Changing an antibody Fv against a RovC-like DNA binding domain

The target was the T6SS transcription factor RovC-like DNA binding domain-containing protein from Alphaproteobacteria.

Target sequence: MTAQQRRRLKNMLRAVDGRMNHADYREIAEVIFGVERVAAEPWKTSALRDAVLDLVKDGFAMINGGYRKLLRHRRRN

Starting Fv, numbered sequentially along each chain: VH: EVKLEESGGGLVQPGGSMKLSCAASGFTLGSLPRNWVRQSPEKGLEWVAEIKSKYVNYAIYYAESVKERFTILRDDSKSSVYLQMNSLRAEDTGIYYCSRGGISVTGLKIIGMGVWGAGTTVTVSS VL: DIQMTQSPTSLSASVGETVTITCRTSENVYKELTWYQQKQGKSPQVLVYNAKNLMDGVPSRFSGSGSGTQYSLKINSLQPEDFGTYYCQHTLETPKTFGGGTKLEIK

All structures and effects on binding described here were computed, not measured.

The first design, light-chain E32F, was predicted to bind far worse than the starting sequence. In CDR-L1, E32 had formed a salt bridge with target R19 and had both hydrogen-bonded to and rested against target Y25. Phenylalanine offers neither the charge nor the hydrogen bond, which probably explains why no reliable complex emerged.

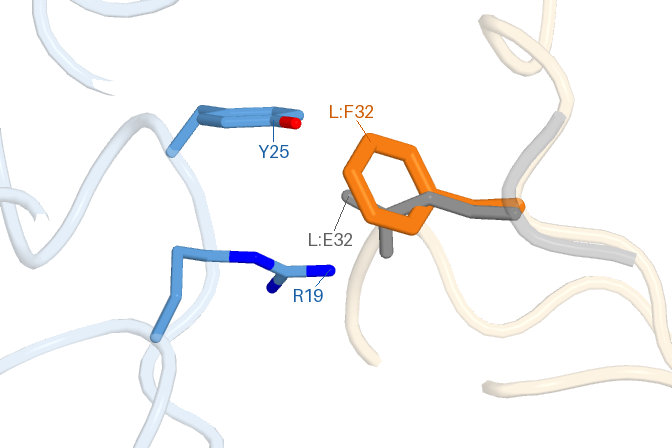
Light-chain E32F beside target R19 and Y25, with the old side chain gray, the new one orange and the target residues blue. The close-ups each come from a single predicted structure, whose polar contacts are dashed; some don't hold up in repeat predictions, and the text doesn't count them.

Light-chain K96L, in CDR-L3, left predicted binding about the same. Leucine gave up the lysine's salt bridge to target D24, and heavy-chain S53 lost a hydrogen bond to the backbone of target N21. Heavy-chain K52 also paired with D24, which may have made the light-chain bridge dispensable.

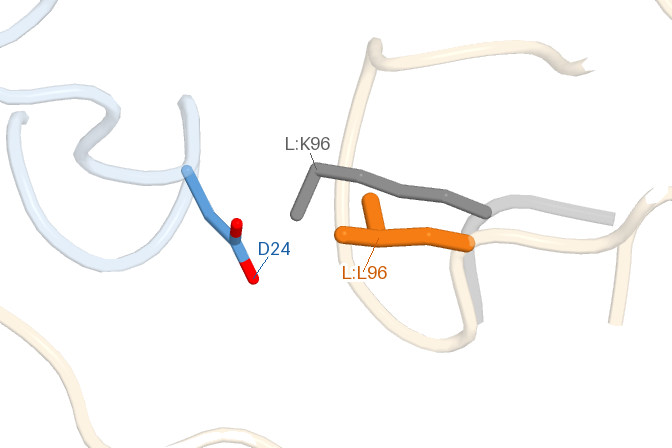
Light-chain K96L with target D24.

With heavy-chain L32F, the ranking hardly moved. This CDR-H1 leucine had only grazed target M20 and H22, and the larger ring merely grazed H22. A backbone hydrogen bond from heavy-chain G102 to H22 disappeared without evident cost.

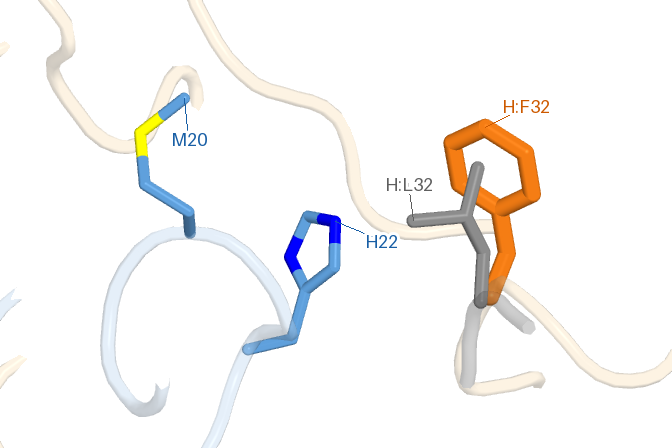
Heavy-chain L32F with target M20 and H22.

Heavy-chain I111V was expected neither to help nor to hurt. Both side chains sat in CDR-H3 at the fringe of target H22, so removing a methyl group probably sacrificed little.

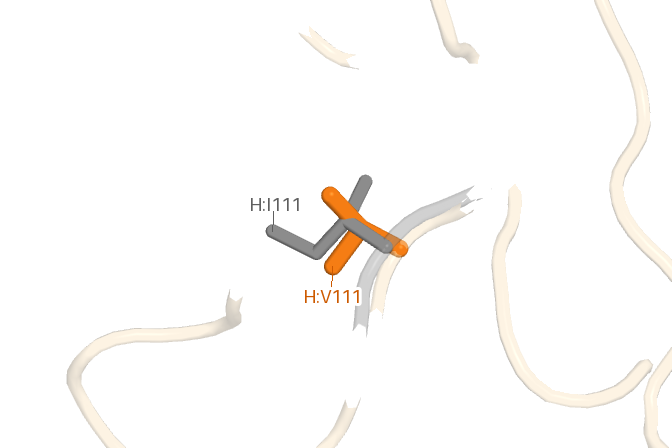
Heavy-chain I111V, with no target residue near enough to be drawn.

Heavy-chain G102E+I111M also ranked level with the parent sequence. CDR-H3 position 102 hydrogen-bonded to target H22 through its backbone, which glutamate could do just as glycine had. Methionine at 111 remained peripheral, and the bond from heavy-chain S53 to target N21 was lost.

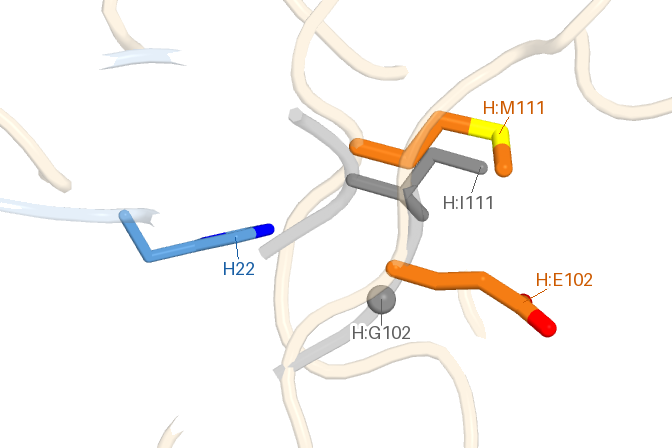
Heavy-chain G102E+I111M with target H22.

Heavy-chain K52D+V56L was predicted to weaken binding greatly, and yielded no dependable complex. In CDR-H2, K52 had formed salt bridges with target D24 and E27 and a hydrogen bond to the backbone of target H22, while V56 lay against that same E27. An aspartate facing this acidic patch was the likely problem, although the effect of the leucine could not be separated.

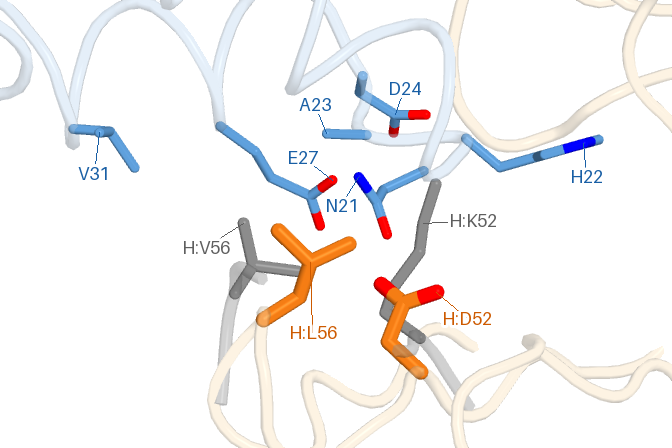
Heavy-chain K52D+V56L laid onto the parent's pose, near target H22, D24 and E27.

Heavy-chain G101I+L108M made little difference to predicted binding, although the pose shifted. Both CDR-H3 positions went from marginal contact to backbone hydrogen bonding, I101 with target H22 and M108 with target Y25, and the methionine also leaned on target K57. Heavy-chain K52 and G102 lost their hydrogen bonds to H22, so gains and losses may have cancelled.

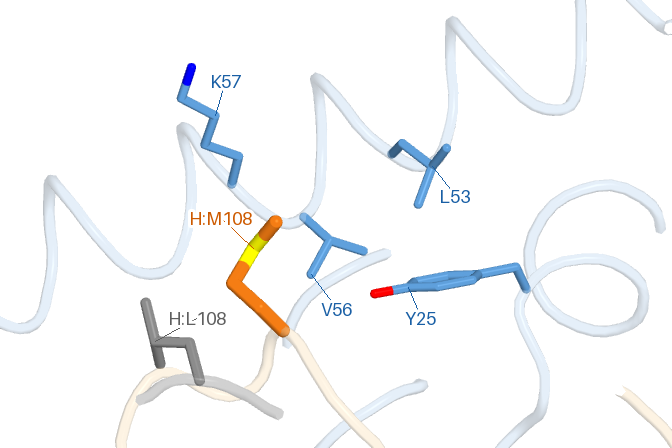
Heavy-chain L108M near target Y25, L53, V56 and K57, with the old binder laid onto the new pose.

Heavy-chain L108Y + light-chain E32D ranked about the same as the parent sequence. Tyrosine settled against target M20, F60 and I63, which leucine had only brushed. Aspartate no longer rested on target Y25 but kept the hydrogen bond to it and the salt bridge to target R19, suggesting that the carboxylate mattered more than side-chain length. Elsewhere, light-chain E27 and K96 lost salt bridges to target R49 and D24, respectively.

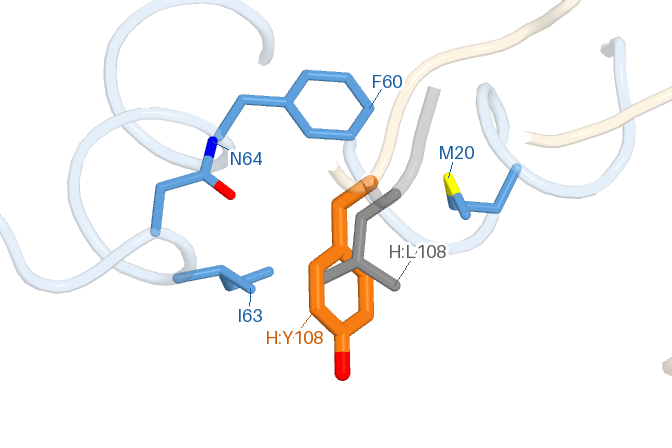
Heavy-chain L108Y with target M20, F60, I63 and N64.

By the model, heavy-chain V56H + light-chain E32W was much less likely to bind. Histidine replaced the valine that lay against target E27, and tryptophan removed the carboxylate serving target R19 and Y25. No convincing complex was found. The earlier result with E32F pointed to the tryptophan, though histidine may have contributed.

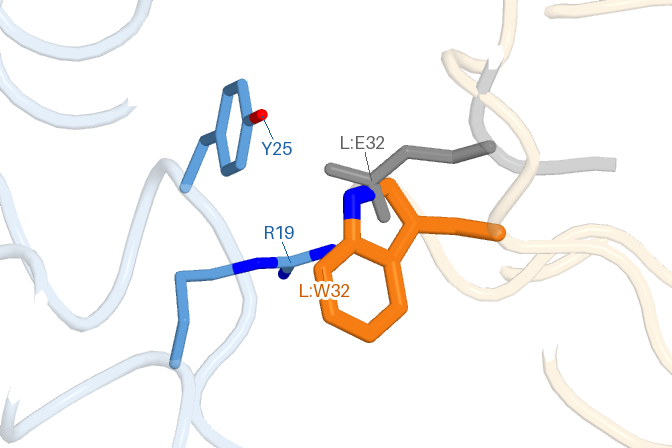
Light-chain E32W with target R19 and Y25.

Heavy-chain Y55L had no clear effect on the ranking. The CDR-H2 tyrosine had covered target D17, G18, N21, A23 and V31 and hydrogen-bonded to the backbone of target R14, whereas leucine retained only the contact with N21. The contacts did not explain why so large a loss was tolerated.

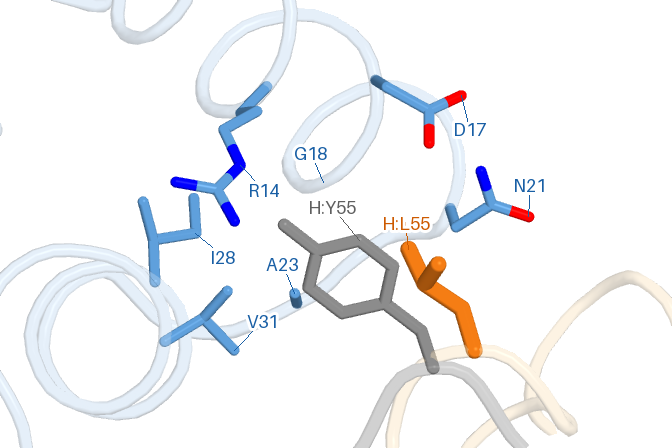
Heavy-chain Y55L among target R14, D17, G18, N21, A23 and V31.

Heavy-chain Y55M + light-chain Y30T+T94R was expected to hurt badly, and the model could not place the Fv with confidence. Besides the Y55 ring, the design removed the CDR-L1 tyrosine lying against target L53 and the CDR-L3 threonine hydrogen-bonded to target D24. Since leucine had been tolerated at 55, suspicion fell more on the light-chain changes. Arginine might have been too bulky beside D24 despite its complementary charge, but it was not tested alone.

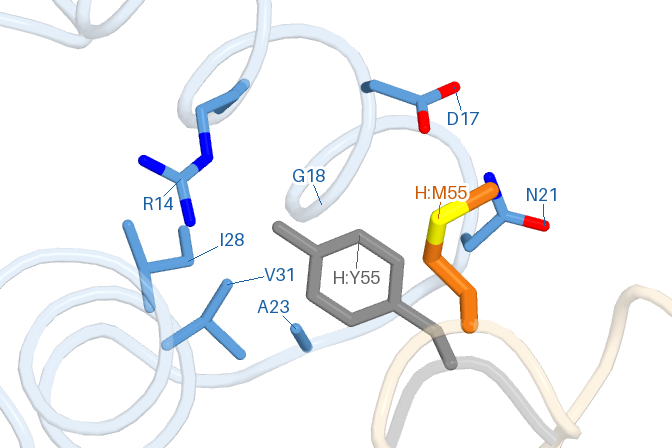
Heavy-chain Y55M among target R14, D17, G18, N21, A23 and V31.

Heavy-chain L108G was predicted to strengthen binding, and this design became the parent sequence. Leucine had only skimmed target M20, F60 and I63, whereas glycine made a backbone hydrogen bond to target R19, and heavy-chain I103 now nestled against R19 and H22. Glycine's flexibility may have let CDR-H3 settle in a way that leucine, methionine and tyrosine had not. The gain came despite lost contacts, including that of light-chain Y30 with target L53.

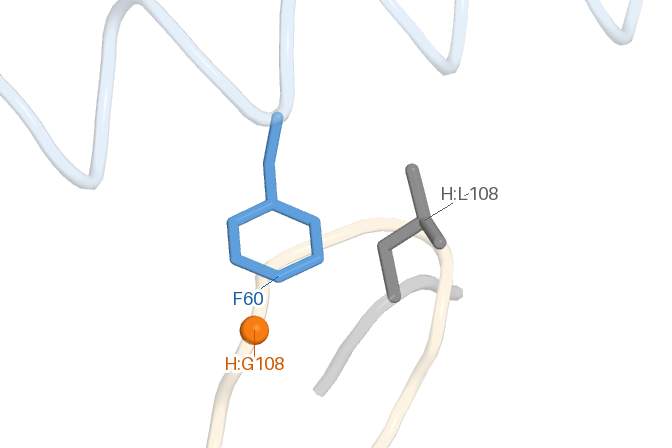
Heavy-chain L108G near target F60, with the old binder laid onto the new pose.

Heavy-chain G107L + light-chain E32R ranked far lower than the new parent sequence and had no trustworthy pose. G107, in CDR-H3, had been only loosely associated with target V56, F60 and N64. Arginine at 32 replaced the acidic partner of target R19 with a like charge, a plausible cause of the drop, though the added bulk at 107 could not be excluded.

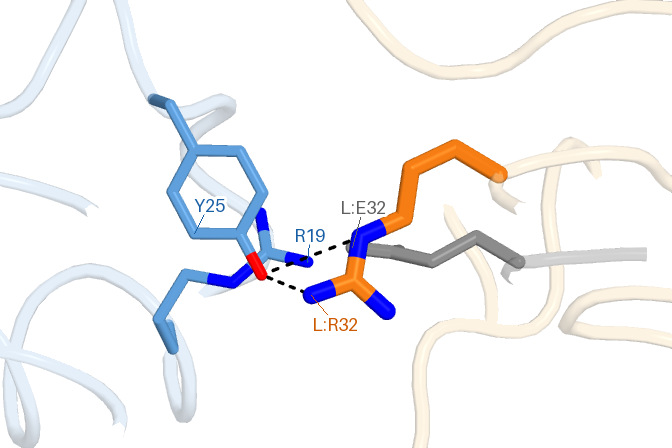
Light-chain E32R with target R19 and Y25.

For heavy-chain K52N+G107Y+G108V, binding was predicted to be much worse, with no well-defined complex. Neutral asparagine could not replace the lysine's salt bridges to target D24 and E27. The other changes put bulky residues in place of adjacent glycines, including the one hydrogen-bonded to target R19. Lost charge, a stiffer loop or both could have been responsible.

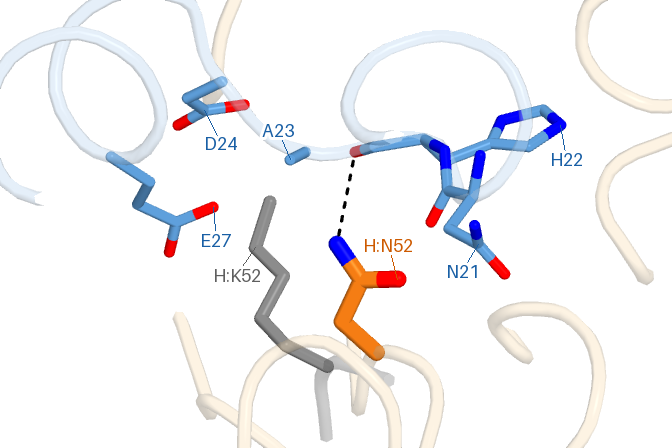
Heavy-chain K52N near target H22, D24 and E27.

Heavy-chain S31D+G107N+I110P was predicted to bind better, and all three changes were carried forward. In CDR-H3, proline contacted target R19 and H22, where isoleucine had reached only R19. D31 in CDR-H1 stayed at the edge of target N21, and N107 at the edge of target F60 and N64. Heavy-chain K109 came to rest on F60, heavy-chain K52 regained its hydrogen bond to H22, and light-chain Y30 returned to target L53, while heavy-chain I103 drew away from R19 and H22. Proline may have steadied the loop, but no single change could be credited.

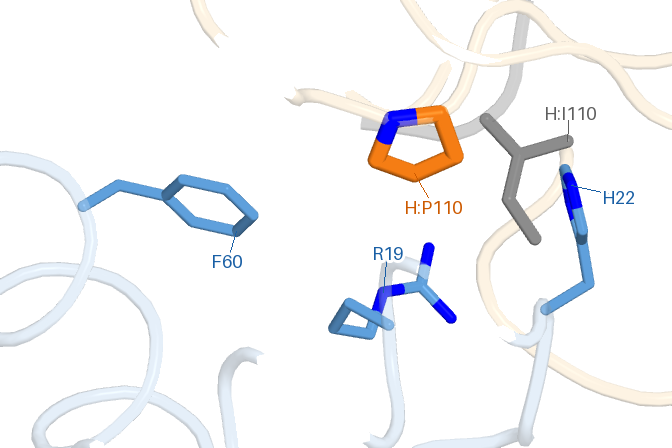
Heavy-chain I110P with target R19, H22 and F60.

Heavy-chain G101E + light-chain Y30W was expected to hurt binding and was not kept. Glutamate pressed against target H22, which glycine had scarcely reached, while neighboring heavy-chain G102 lost its backbone hydrogen bond to that residue. Tryptophan lay against target L53 as tyrosine had. The same bond had been lost before without penalty, so the contacts offered no clear explanation.

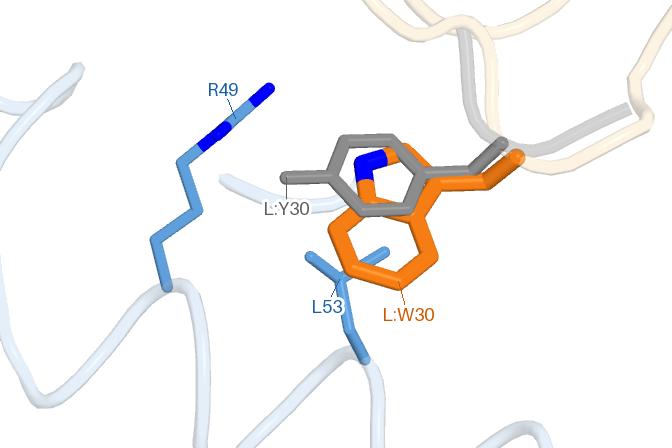
Light-chain Y30W with target R49 and L53.

Heavy-chain S53G left the ranking essentially unchanged. In this parent sequence the CDR-H2 serine only skirted target N21, and glycine made no lasting contact. The result agreed with earlier designs that had lost the serine's hydrogen bond at no apparent cost.

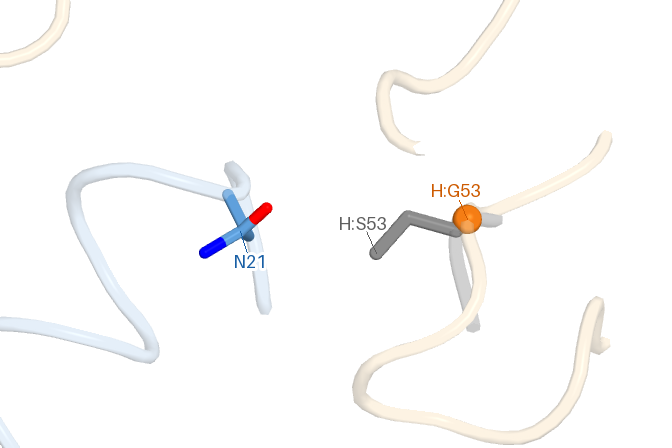
Heavy-chain S53G with target N21.

Heavy-chain M113L + light-chain T94N ranked higher, and both changes were kept. Neither residue at CDR-H3 position 113 held a contact with the target, and asparagine at 94 gave up the threonine's hydrogen bonds to target D24. Heavy-chain I103 regained contact with target H22, and heavy-chain Y55 moved its hydrogen bond from the backbone of target R14 to that of G18. Heavy-chain E50, however, came unfavorably close to the like-charged D24. These contacts did not readily account for the gain, which may have reflected a subtle repositioning of the loops.

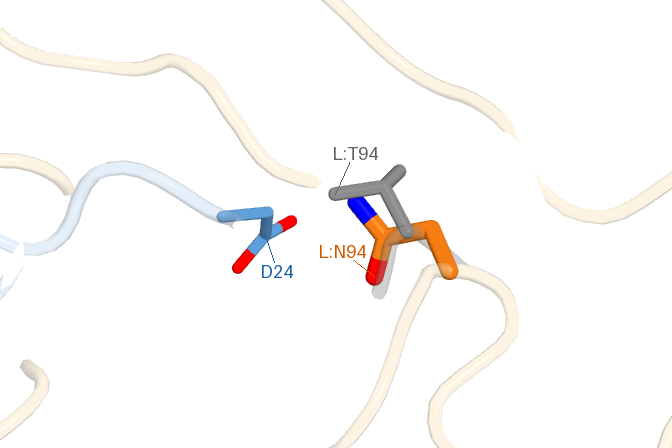
Light-chain T94N with target D24.

This design, carrying heavy-chain S31D+G107N+L108G+I110P+M113L and light-chain T94N, was the best overall. It ranked far higher than the starting Fv and had a confidently predicted interface.

Final sequence: VH: EVKLEESGGGLVQPGGSMKLSCAASGFTLGDLPRNWVRQSPEKGLEWVAEIKSKYVNYAIYYAESVKERFTILRDDSKSSVYLQMNSLRAEDTGIYYCSRGGISVTNGKPIGLGVWGAGTTVTVSS VL: DIQMTQSPTSLSASVGETVTITCRTSENVYKELTWYQQKQGKSPQVLVYNAKNLMDGVPSRFSGSGSGTQYSLKINSLQPEDFGTYYCQHTLENPKTFGGGTKLEIK

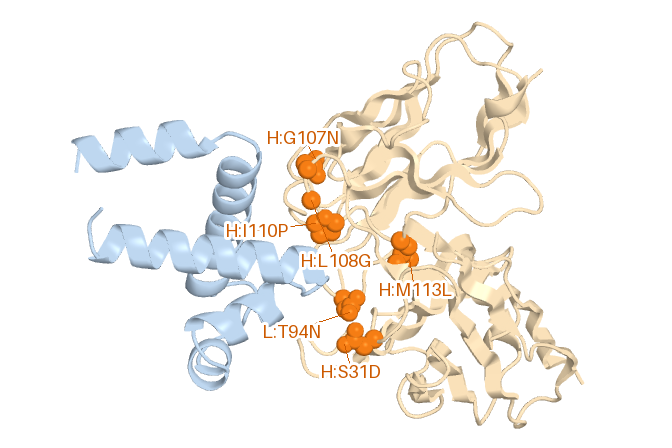
The final complex, with the target pale blue, the binder pale orange and the side chains that differ from the start shown as orange spheres.

The predictions favored a binder that matched the target's charges. Target R19 and Y25 called for a carboxylate at light-chain 32, either glutamate or aspartate, and target D24 and E27 for a lysine at heavy-chain 52, although that position was only changed alongside others. Light-chain E27 and E93, never varied, supplied acidic partners for target K44 and R49. Around these charges, heavy-chain P33, I103 and P110 and light-chain Y30 and L92 provided nonpolar or aromatic surfaces for target R19, M20, H22, Y25 and L53.

In CDR-H3, the predictions favored glycine at heavy-chain 108 and, as part of combined changes, asparagine at 107, proline at 110 and leucine at 113. Heavy-chain 32, 53, 55 and 111 and light-chain 96 tolerated substitution. The changes to avoid, by the model, were aromatic or basic residues at light-chain 32 and loss of the positive charge at heavy-chain 52. Bulky residues at heavy-chain 107 and arginine at light-chain 94 also warranted caution, having appeared only in combinations that ranked far lower.